# Designing a nanobody against a Brachionus CS domain-containing protein

Target, a CS domain-containing protein from Brachionus: MEPIRPNYSFEENDKNVTFVLIIDDLKVKRKLSRKFQKYPINARVINQSFEEQSINFTIKSLNNSIVYQFLIKRLPTQIIVEKTKIKYDNNKIELILTKAETETWKPYVEYDFETINLIK

Starting nanobody binder (numbered sequentially, like the target): QVQLQESGGGLVQAGGSLRLSCAASGSDDDFDIMGWYRQAPGKQRELVAHSDDDSDTYYADSVKGRFTISRDNAKNTVYLQMNSLKPEDTAVYYCNAEIIDDDGVQMTYWGQGTQVTVSS

Predicted starting complex, target first:
Amino acid sequence: MEPIRPNYSFEENDKNVTFVLIIDDLKVKRKLSRKFQKYPINARVINQSFEEQSINFTIKSLNNSIVYQFLIKRLPTQIIVEKTKIKYDNNKIELILTKAETETWKPYVEYDFETINLIK
Amino acid sequence: QVQLQESGGGLVQAGGSLRLSCAASGSDDDFDIMGWYRQAPGKQRELVAHSDDDSDTYYADSVKGRFTISRDNAKNTVYLQMNSLKPEDTAVYYCNAEIIDDDGVQMTYWGQGTQVTVSS
């Protein structure tokens, strides 16, 4: 099955960028051994590649075998890879990236982060 | 270094039973999810069953009522009891284990697989 790009929202402050991926029917459960951290119970992460200037997050739904891929081949600026956080919740996944520089990524939202051409 | 060792595969007649075991070693943490996938020739690998560390389980529709997953967390071992086996259950069965860390990063481990063959 060919992967599809999930719908998402974009949030940003001076330090962080958050991609809120909409994953319909995702179910999560709270871990017993760690406070209130949640994890997916009906989906499997099959790729979570975070690099200084690219990301690839791929998750497969176990119920319907849909593969969601959120890929950005070139991020607007570098990220601090080791500070990356992933939060799971029902119907959504937050990819929380720490920017290496304070430069805003907002101009790239219009292009769905799929292009490096900026037309202002 | 995490290692998963599977056992219990083999040849069985339709209607028979097998019990698969998978022992995990080399992790300082308990596994959040342990489970079983299978892959028949010419098909994609599919989830059979998984269990979290709190005895919540998930079963593929094709095995519900026939297969039972269980875990022994003290031994880091997961079991798959397979009853009422059908020729369609013929596949290589893979043990799977996952740890999700405090940052939400998922570490996924696979066994080498064990063959299950169900003859008519």

All structures and binding outcomes here are computed predictions, not laboratory measurements.

## 1. Position 100

Q: In the binder's CDR3, I100 rests against target Y39, and its backbone hydrogen-bonds to target K31 and R34. Will the target be bound less tightly after I to Y at position 100?

A: No, much more tightly, the prediction says. Y100 keeps the K31 bond, loses the R34 bond and contacts target Y39, P40, V45 and Y88, while binder D32 also meets Y39. The broad ring probably covers this aromatic, hydrophobic patch better. This variant becomes the parent sequence.

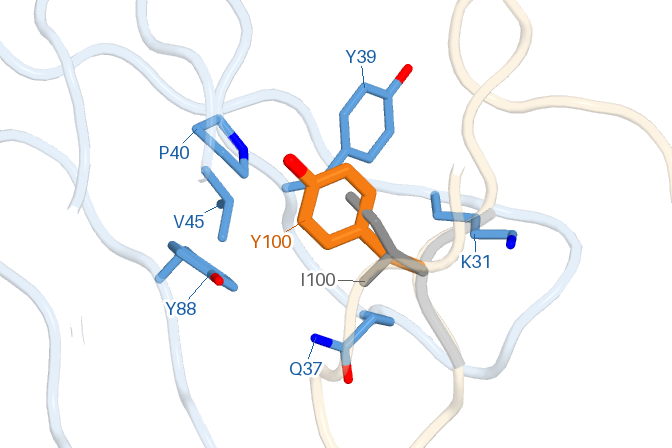
I to Y at position 100, with the old side chain gray, the new one orange, and target residues, including Y39, P40, V45 and Y88, blue. These views use one predicted model apiece and draw its polar contacts as dashes; the text follows the consensus of the predictions, so the two can differ.

## 2. Position 29

Q: Binder D29, in CDR1, only grazes target R34. What happens to binding with D to E at position 29?

A: Predicted binding stays put. E29 also just brushes R34, so the longer acid apparently adds little. The parent sequence stands.

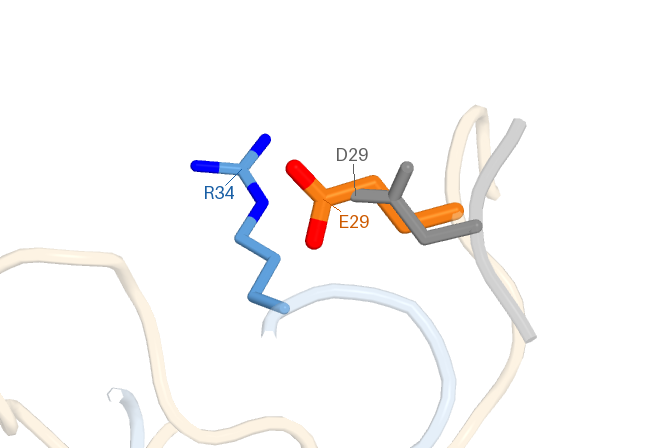
D to E at position 29, near target R34.

## 3. Positions 58 and 100

Q: Binder Y58, in CDR2, leans on target L62, and binder Y100 covers the patch around target Y39. How does Y to D at position 58 with Y to M at position 100 look for binding?

A: Very poor; predicted binding deteriorates sharply, and the variant is dropped. The binder cannot be placed reliably. Losing either ring could remove important hydrophobic contact, but their effects cannot be separated.

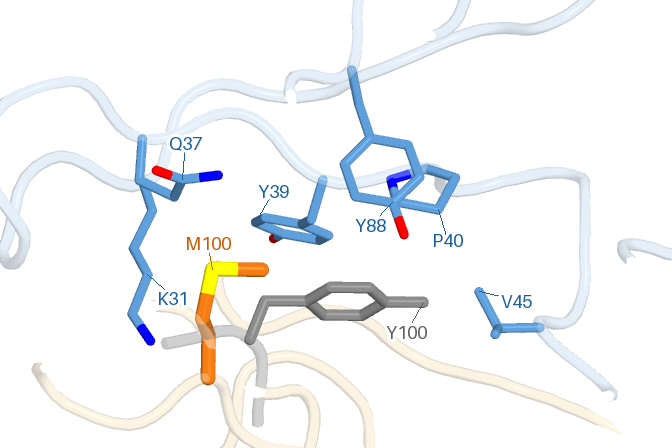
Y to M at position 100, overlaid on the parent pose near target Y39 and Y88.

## 4. Positions 29 and 104

Q: Binder D29 skims target R34, and the backbone of binder G104, in CDR3, hydrogen-bonds to target Y88. Gain, loss or no change from D to I at position 29 with G to S at position 104?

A: A large predicted loss, so neither is kept. I29 has no lasting contact. S104 touches target I86 and Y88 and hydrogen-bonds to target Q37 and the I86 backbone. These new contacts do not explain the decline.

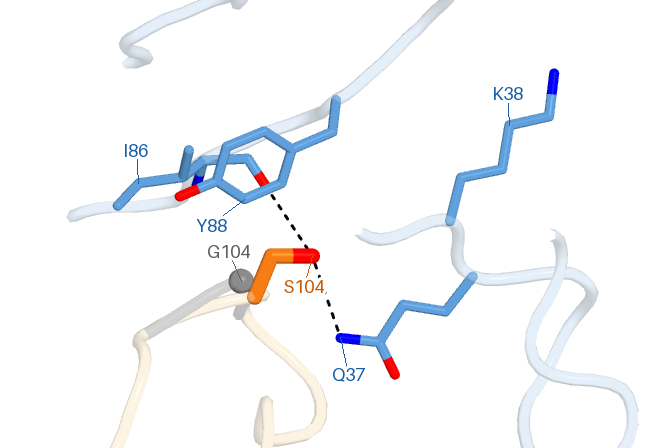
G to S at position 104, among target Q37, I86 and Y88.

## 5. Positions 32 and 58

Q: Binder D32, in CDR1, contacts target Y39 and salt-bridges to target K31, while binder Y58 meets target L62. How does D to E at position 32 with Y to T at position 58 compare with the parent sequence?

A: It is predicted to underperform and is set aside. E32 preserves the old contacts and binder D53 gains one with Y39, but T58 leaves L62 and merely grazes target I41. Lost ring contact is a plausible cause, though untested alone.

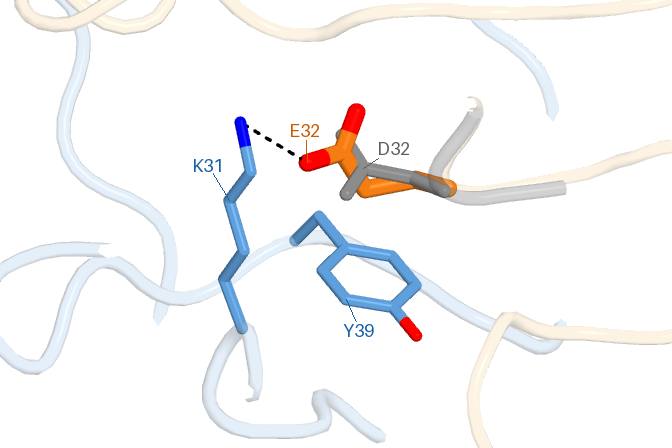
D to E at position 32, beside target K31 and Y39.

## 6. Positions 29 and 54

Q: Binder D29 brushes target R34, and binder D54, in CDR2, salt-bridges to target K29. Will the target be bound less tightly after D to S at position 29 with D to W at position 54?

A: Yes, far less tightly in the prediction, so the parent sequence stays. S29 makes no steady contact, W54 lies against target K31, and the binder shifts. New bonds form to target K31, K38 and Y88, but binder L47 leaves target L62 and binder H50 loses its bond to target I41. The bulky tryptophan may drive this rearrangement.

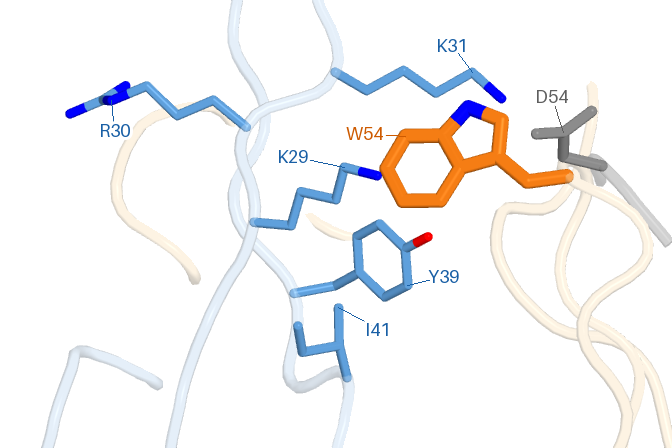
D to W at position 54, with the parent overlaid on the new pose near target K29 and K31.

## 7. Positions 100 and 102

Q: In CDR3, binder Y100 sits against target Y39, P40, V45 and Y88, and binder D102 salt-bridges to target R34. What happens to binding with Y to K at position 100 and D to G at position 102?

A: Predicted binding decreases greatly, with no dependable placement, and both changes are discarded. Lysine likely suits a hydrophobic patch flanked by positive charges poorly, and glycine cannot form the salt bridge. Either could be responsible.

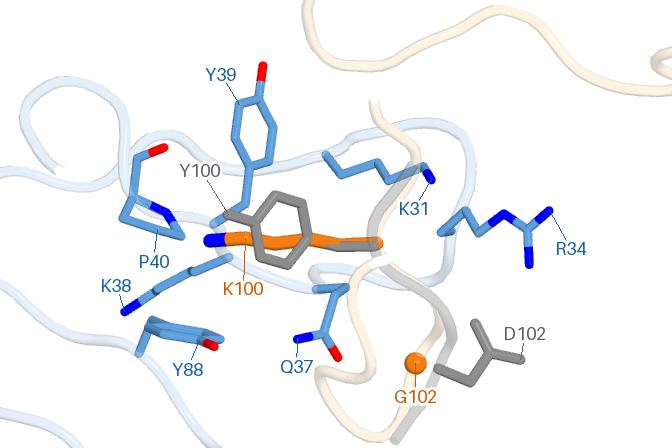
Y to K at position 100 and D to G at position 102, overlaid on the parent pose near target R34 and Y39.

## 8. Position 104

Q: Binder G104 reaches target Y88 through a backbone hydrogen bond. How does G to A at position 104 look for binding?

A: Very poor; modelled binding falls steeply and the pose becomes uncertain. Even an added methyl group may disturb the loop's conformation, though no contacts are available to confirm this. Glycine stays.

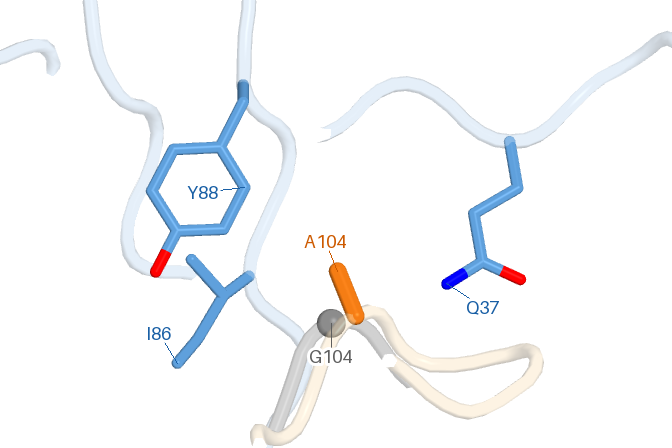
G to A at position 104, near target Q37, I86 and Y88.

## 9. Positions 54 and 104

Q: Binder D54 pairs with target K29, and binder G104 bonds to target Y88. Gain, loss or no change from D to G at position 54 with G to Y at position 104?

A: A large predicted loss, without a trustworthy pose, so neither is adopted. Given the alanine result, position 104 is a reasonable suspect, but the pair cannot be untangled.

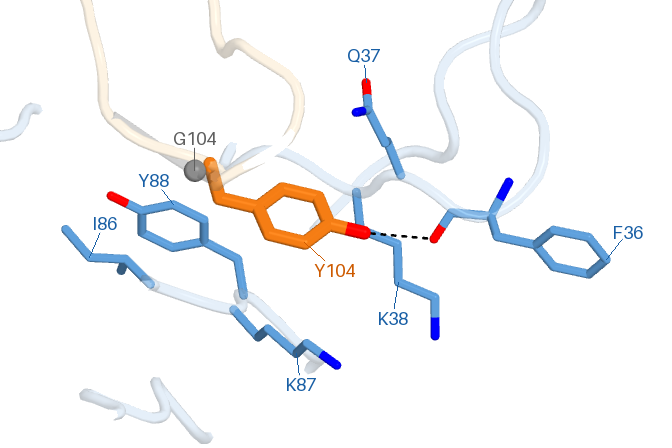
G to Y at position 104, near target Q37, I86 and Y88.

## 10. Position 100

Q: Binder Y100 contacts target Y39, P40, V45 and Y88. How does Y to F at position 100 compare with the parent sequence?

A: It probably matches it in predicted binding, and tyrosine is retained. F100 keeps those contacts except V45, whose backbone now bonds to binder Q106, and adds a backbone bond to target Q37. The ring seems to matter more than the hydroxyl.

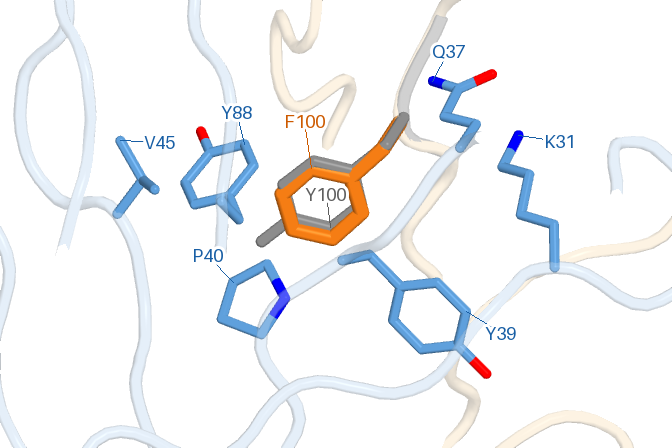
Y to F at position 100, among target Y39, P40, V45 and Y88.

## 11. Position 104

Q: Binder G104 has its backbone bond to target Y88. Will the target be bound less tightly after G to T at position 104?

A: No, about equally tightly, as modelled. T104 takes over binder D103's backbone bond with target I86, while binder D52, D101 and D102 gain contacts with target Y39, Q37 and K87, respectively. The loop seems to find an alternative fit, so size alone cannot explain this position. The parent sequence stands.

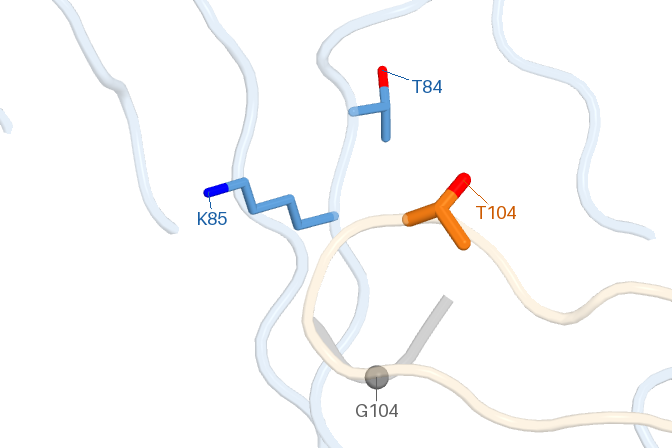
G to T at position 104, with the parent overlaid on the new pose near target T84 and K85.

## 12. Positions 29 and 103

Q: Binder D29 grazes target R34. Binder D103, in CDR3, touches target K85 and pairs backbones with target I86. What happens to binding with D to Q at position 29 and D to R at position 103?

A: Predicted binding holds level, and neither is carried forward. Q29 skims target K31. R103 keeps both contacts and hydrogen-bonds to the backbone of target E82. Backbone pairing may count for more than charge here.

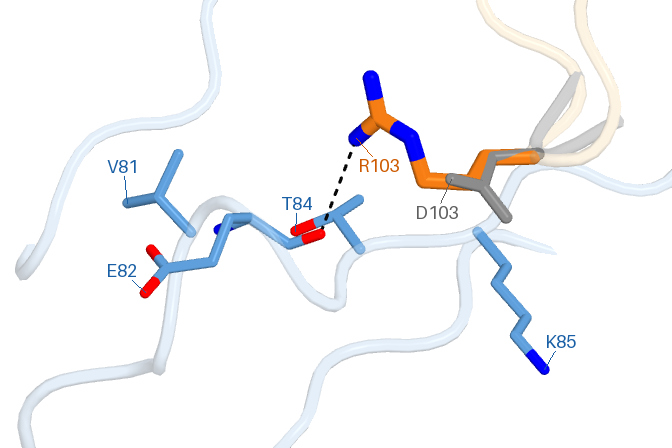
D to R at position 103, near target E82 and K85.

## 13. Positions 32 and 33

Q: In CDR1, binder D32 salt-bridges to target K31, and both it and binder I33 touch target Y39. How does D to P at position 32 with I to Y at position 33 look for binding?

A: Poor; predicted binding deteriorates, so both are dropped. P32 keeps only Y39, while Y33 turns to target R44 and bonds to the target A43 backbone. Binder Y58 loses target L62. A rigid proline or a larger ring may unsettle the fit.

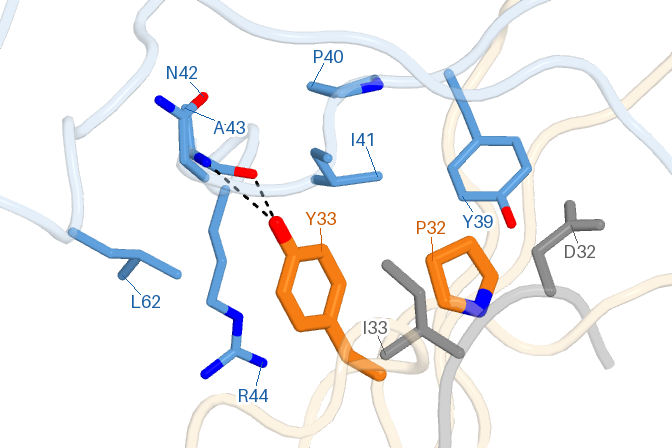
D to P at position 32 and I to Y at position 33, near target Y39, A43 and R44.

## 14. Position 104

Q: Binder G104 is hydrogen-bonded to target Y88. Gain, loss or no change from G to V at position 104?

A: A large predicted loss, so glycine remains. V104 makes no persistent contact, and binder D103 loses its backbone bond with target I86, although binder D52 gains a bond to target Y39. Unlike the similarly shaped threonine, valine does not take over the I86 bond, which may explain the difference.

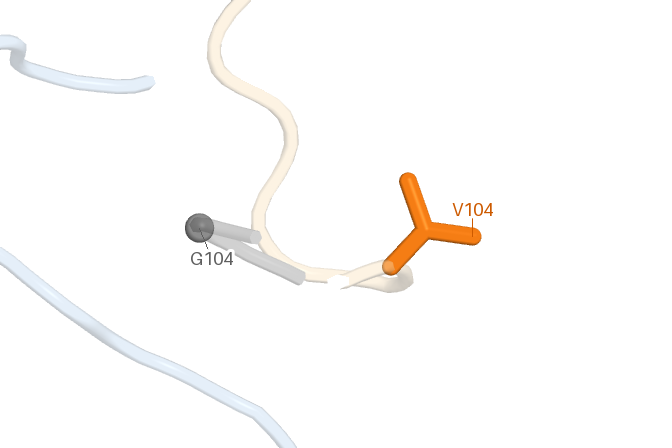
G to V at position 104, with the parent overlaid on the new pose and no target residue close enough to draw.

## 15. Positions 53 and 108

Q: Binder D53, in CDR2, brushes target Y39, and binder T108, in CDR3, has no stable contact. How does D to E at position 53 with T to D at position 108 compare with the parent sequence?

A: It is predicted to outperform it and becomes the new parent sequence. E53 touches target L32 and hydrogen-bonds to its backbone, and D108 salt-bridges to target R44. Longer reach and complementary charge may both help, but neither is tested alone.

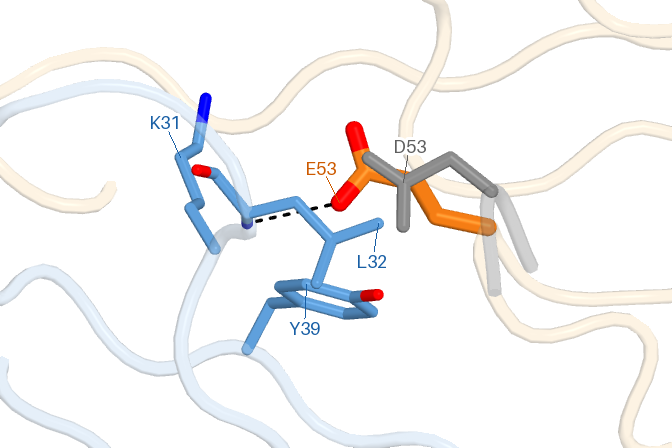
D to E at position 53, near target K31, L32 and Y39.

## 16. Positions 104 and 108

Q: Binder G104 now lightly touches target Q37, Q48, I86 and Y88, and binder D108 pairs with target R44. Will the target be bound less tightly after G to P at position 104 with D to R at position 108?

A: Yes, predicted binding is far weaker, with no reliable pose, and neither is kept. Proline could distort the loop, and arginine could repel R44.

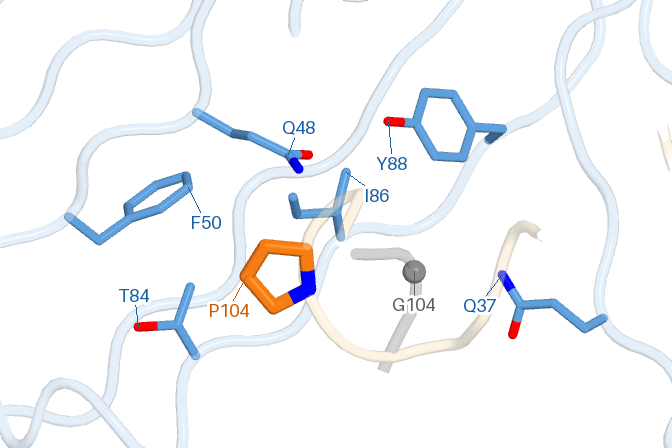
G to P at position 104, overlaid on the parent pose near target I86 and Y88.

## 17. Position 105

Q: Binder V105, in CDR3, just reaches target Q48. What happens to binding with V to S at position 105?

A: Predicted binding stays put, as does the parent sequence. S105 touches Q48 just as faintly, suggesting that this side chain contributes little.

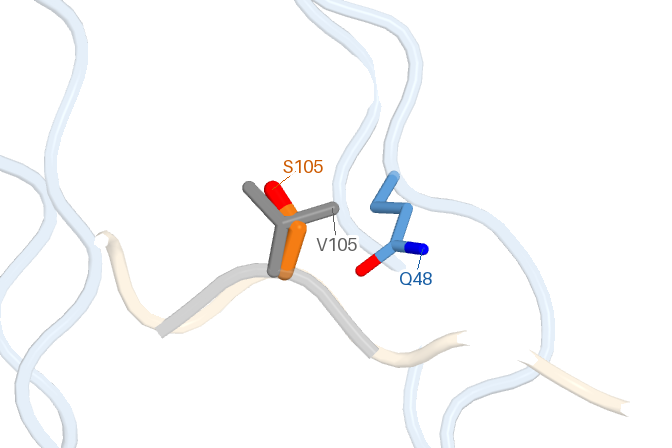
V to S at position 105, beside target Q48.

## 18. Positions 32 and 103

Q: Binder D32 salt-bridges to target K31 and touches target Y39. Binder D103 salt-bridges to target K85 and pairs backbones with target I86. How does D to N at both positions 32 and 103 look for binding?

A: Promising: predicted binding improves, giving a new parent sequence. Both salt bridges go, but the asparagines still contact the same residues. Binder D29 now salt-bridges to K31, and binder D30 hydrogen-bonds to target S33. Less crowding of negative charge may let these acidic loops settle better, though neither change can be credited alone.

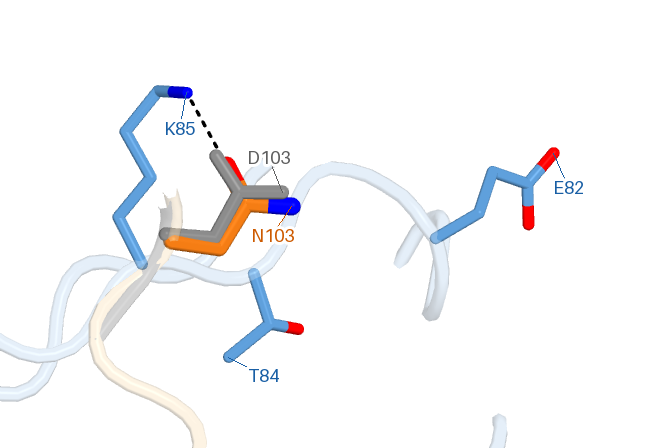
D to N at position 103, near target E82, T84 and K85.

## 19. Position 54

Q: Binder D54 contacts target K29 through a salt bridge. Gain, loss or no change from D to S at position 54?

A: Essentially no predicted change, and aspartate stays. S54 only grazes K29. Nearby binder D52 and D56, which also pair with that lysine in the parent sequence, probably suffice.

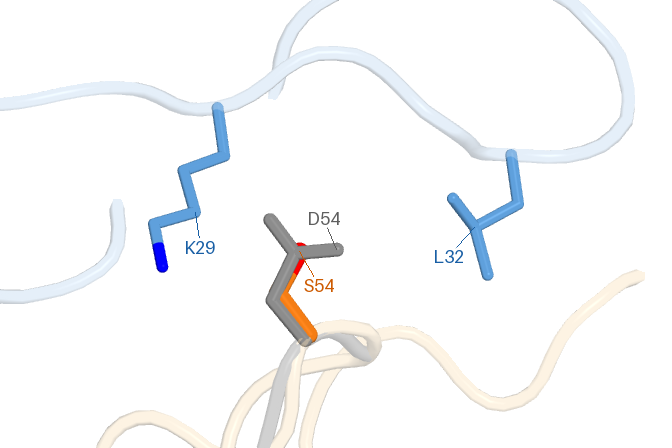
D to S at position 54, near target K29 and L32.

## What the target wants

Variant 18 is the best overall, with predicted binding far above the start. It carries I to Y at position 100, D to E at 53, T to D at 108, and D to N at 32 and 103.

Final sequence: QVQLQESGGGLVQAGGSLRLSCAASGSDDDFNIMGWYRQAPGKQRELVAHSDEDSDTYYADSVKGRFTISRDNAKNTVYLQMNSLKPEDTAVYYCNAEIYDDNGVQMDYWGQGTQVTVSS

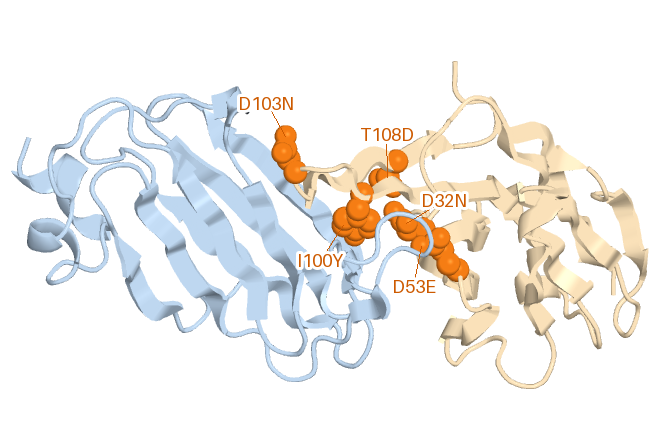
The final complex, with the target pale blue, the binder pale orange and changed side chains as orange spheres.

The predictions favor an aromatic ring, Y or F, at binder position 100, against target Y39, P40, V45 and Y88. They also favor acids facing the target's positive charges: binder D52 and D56 at K29, E98 and D108 at R44, D29 at K31, and D102 at R34. Binder E53 reaches target L32, and binder L47 and Y58 cover target L62.

Not every salt bridge appears necessary. Neutral asparagines at binder positions 32 and 103 are favored as a pair, serine is tolerated at 54, and position 105 matters little.

The predictions favor preserving CDR3's backbone pairing with target I86 and keeping glycine at binder position 104, where only threonine matches it. They argue against alanine or valine there and, less firmly because these come in paired changes, against losing the ring at 58 or 100, tryptophan at 54, proline at 32 with tyrosine at 33, and arginine at 108.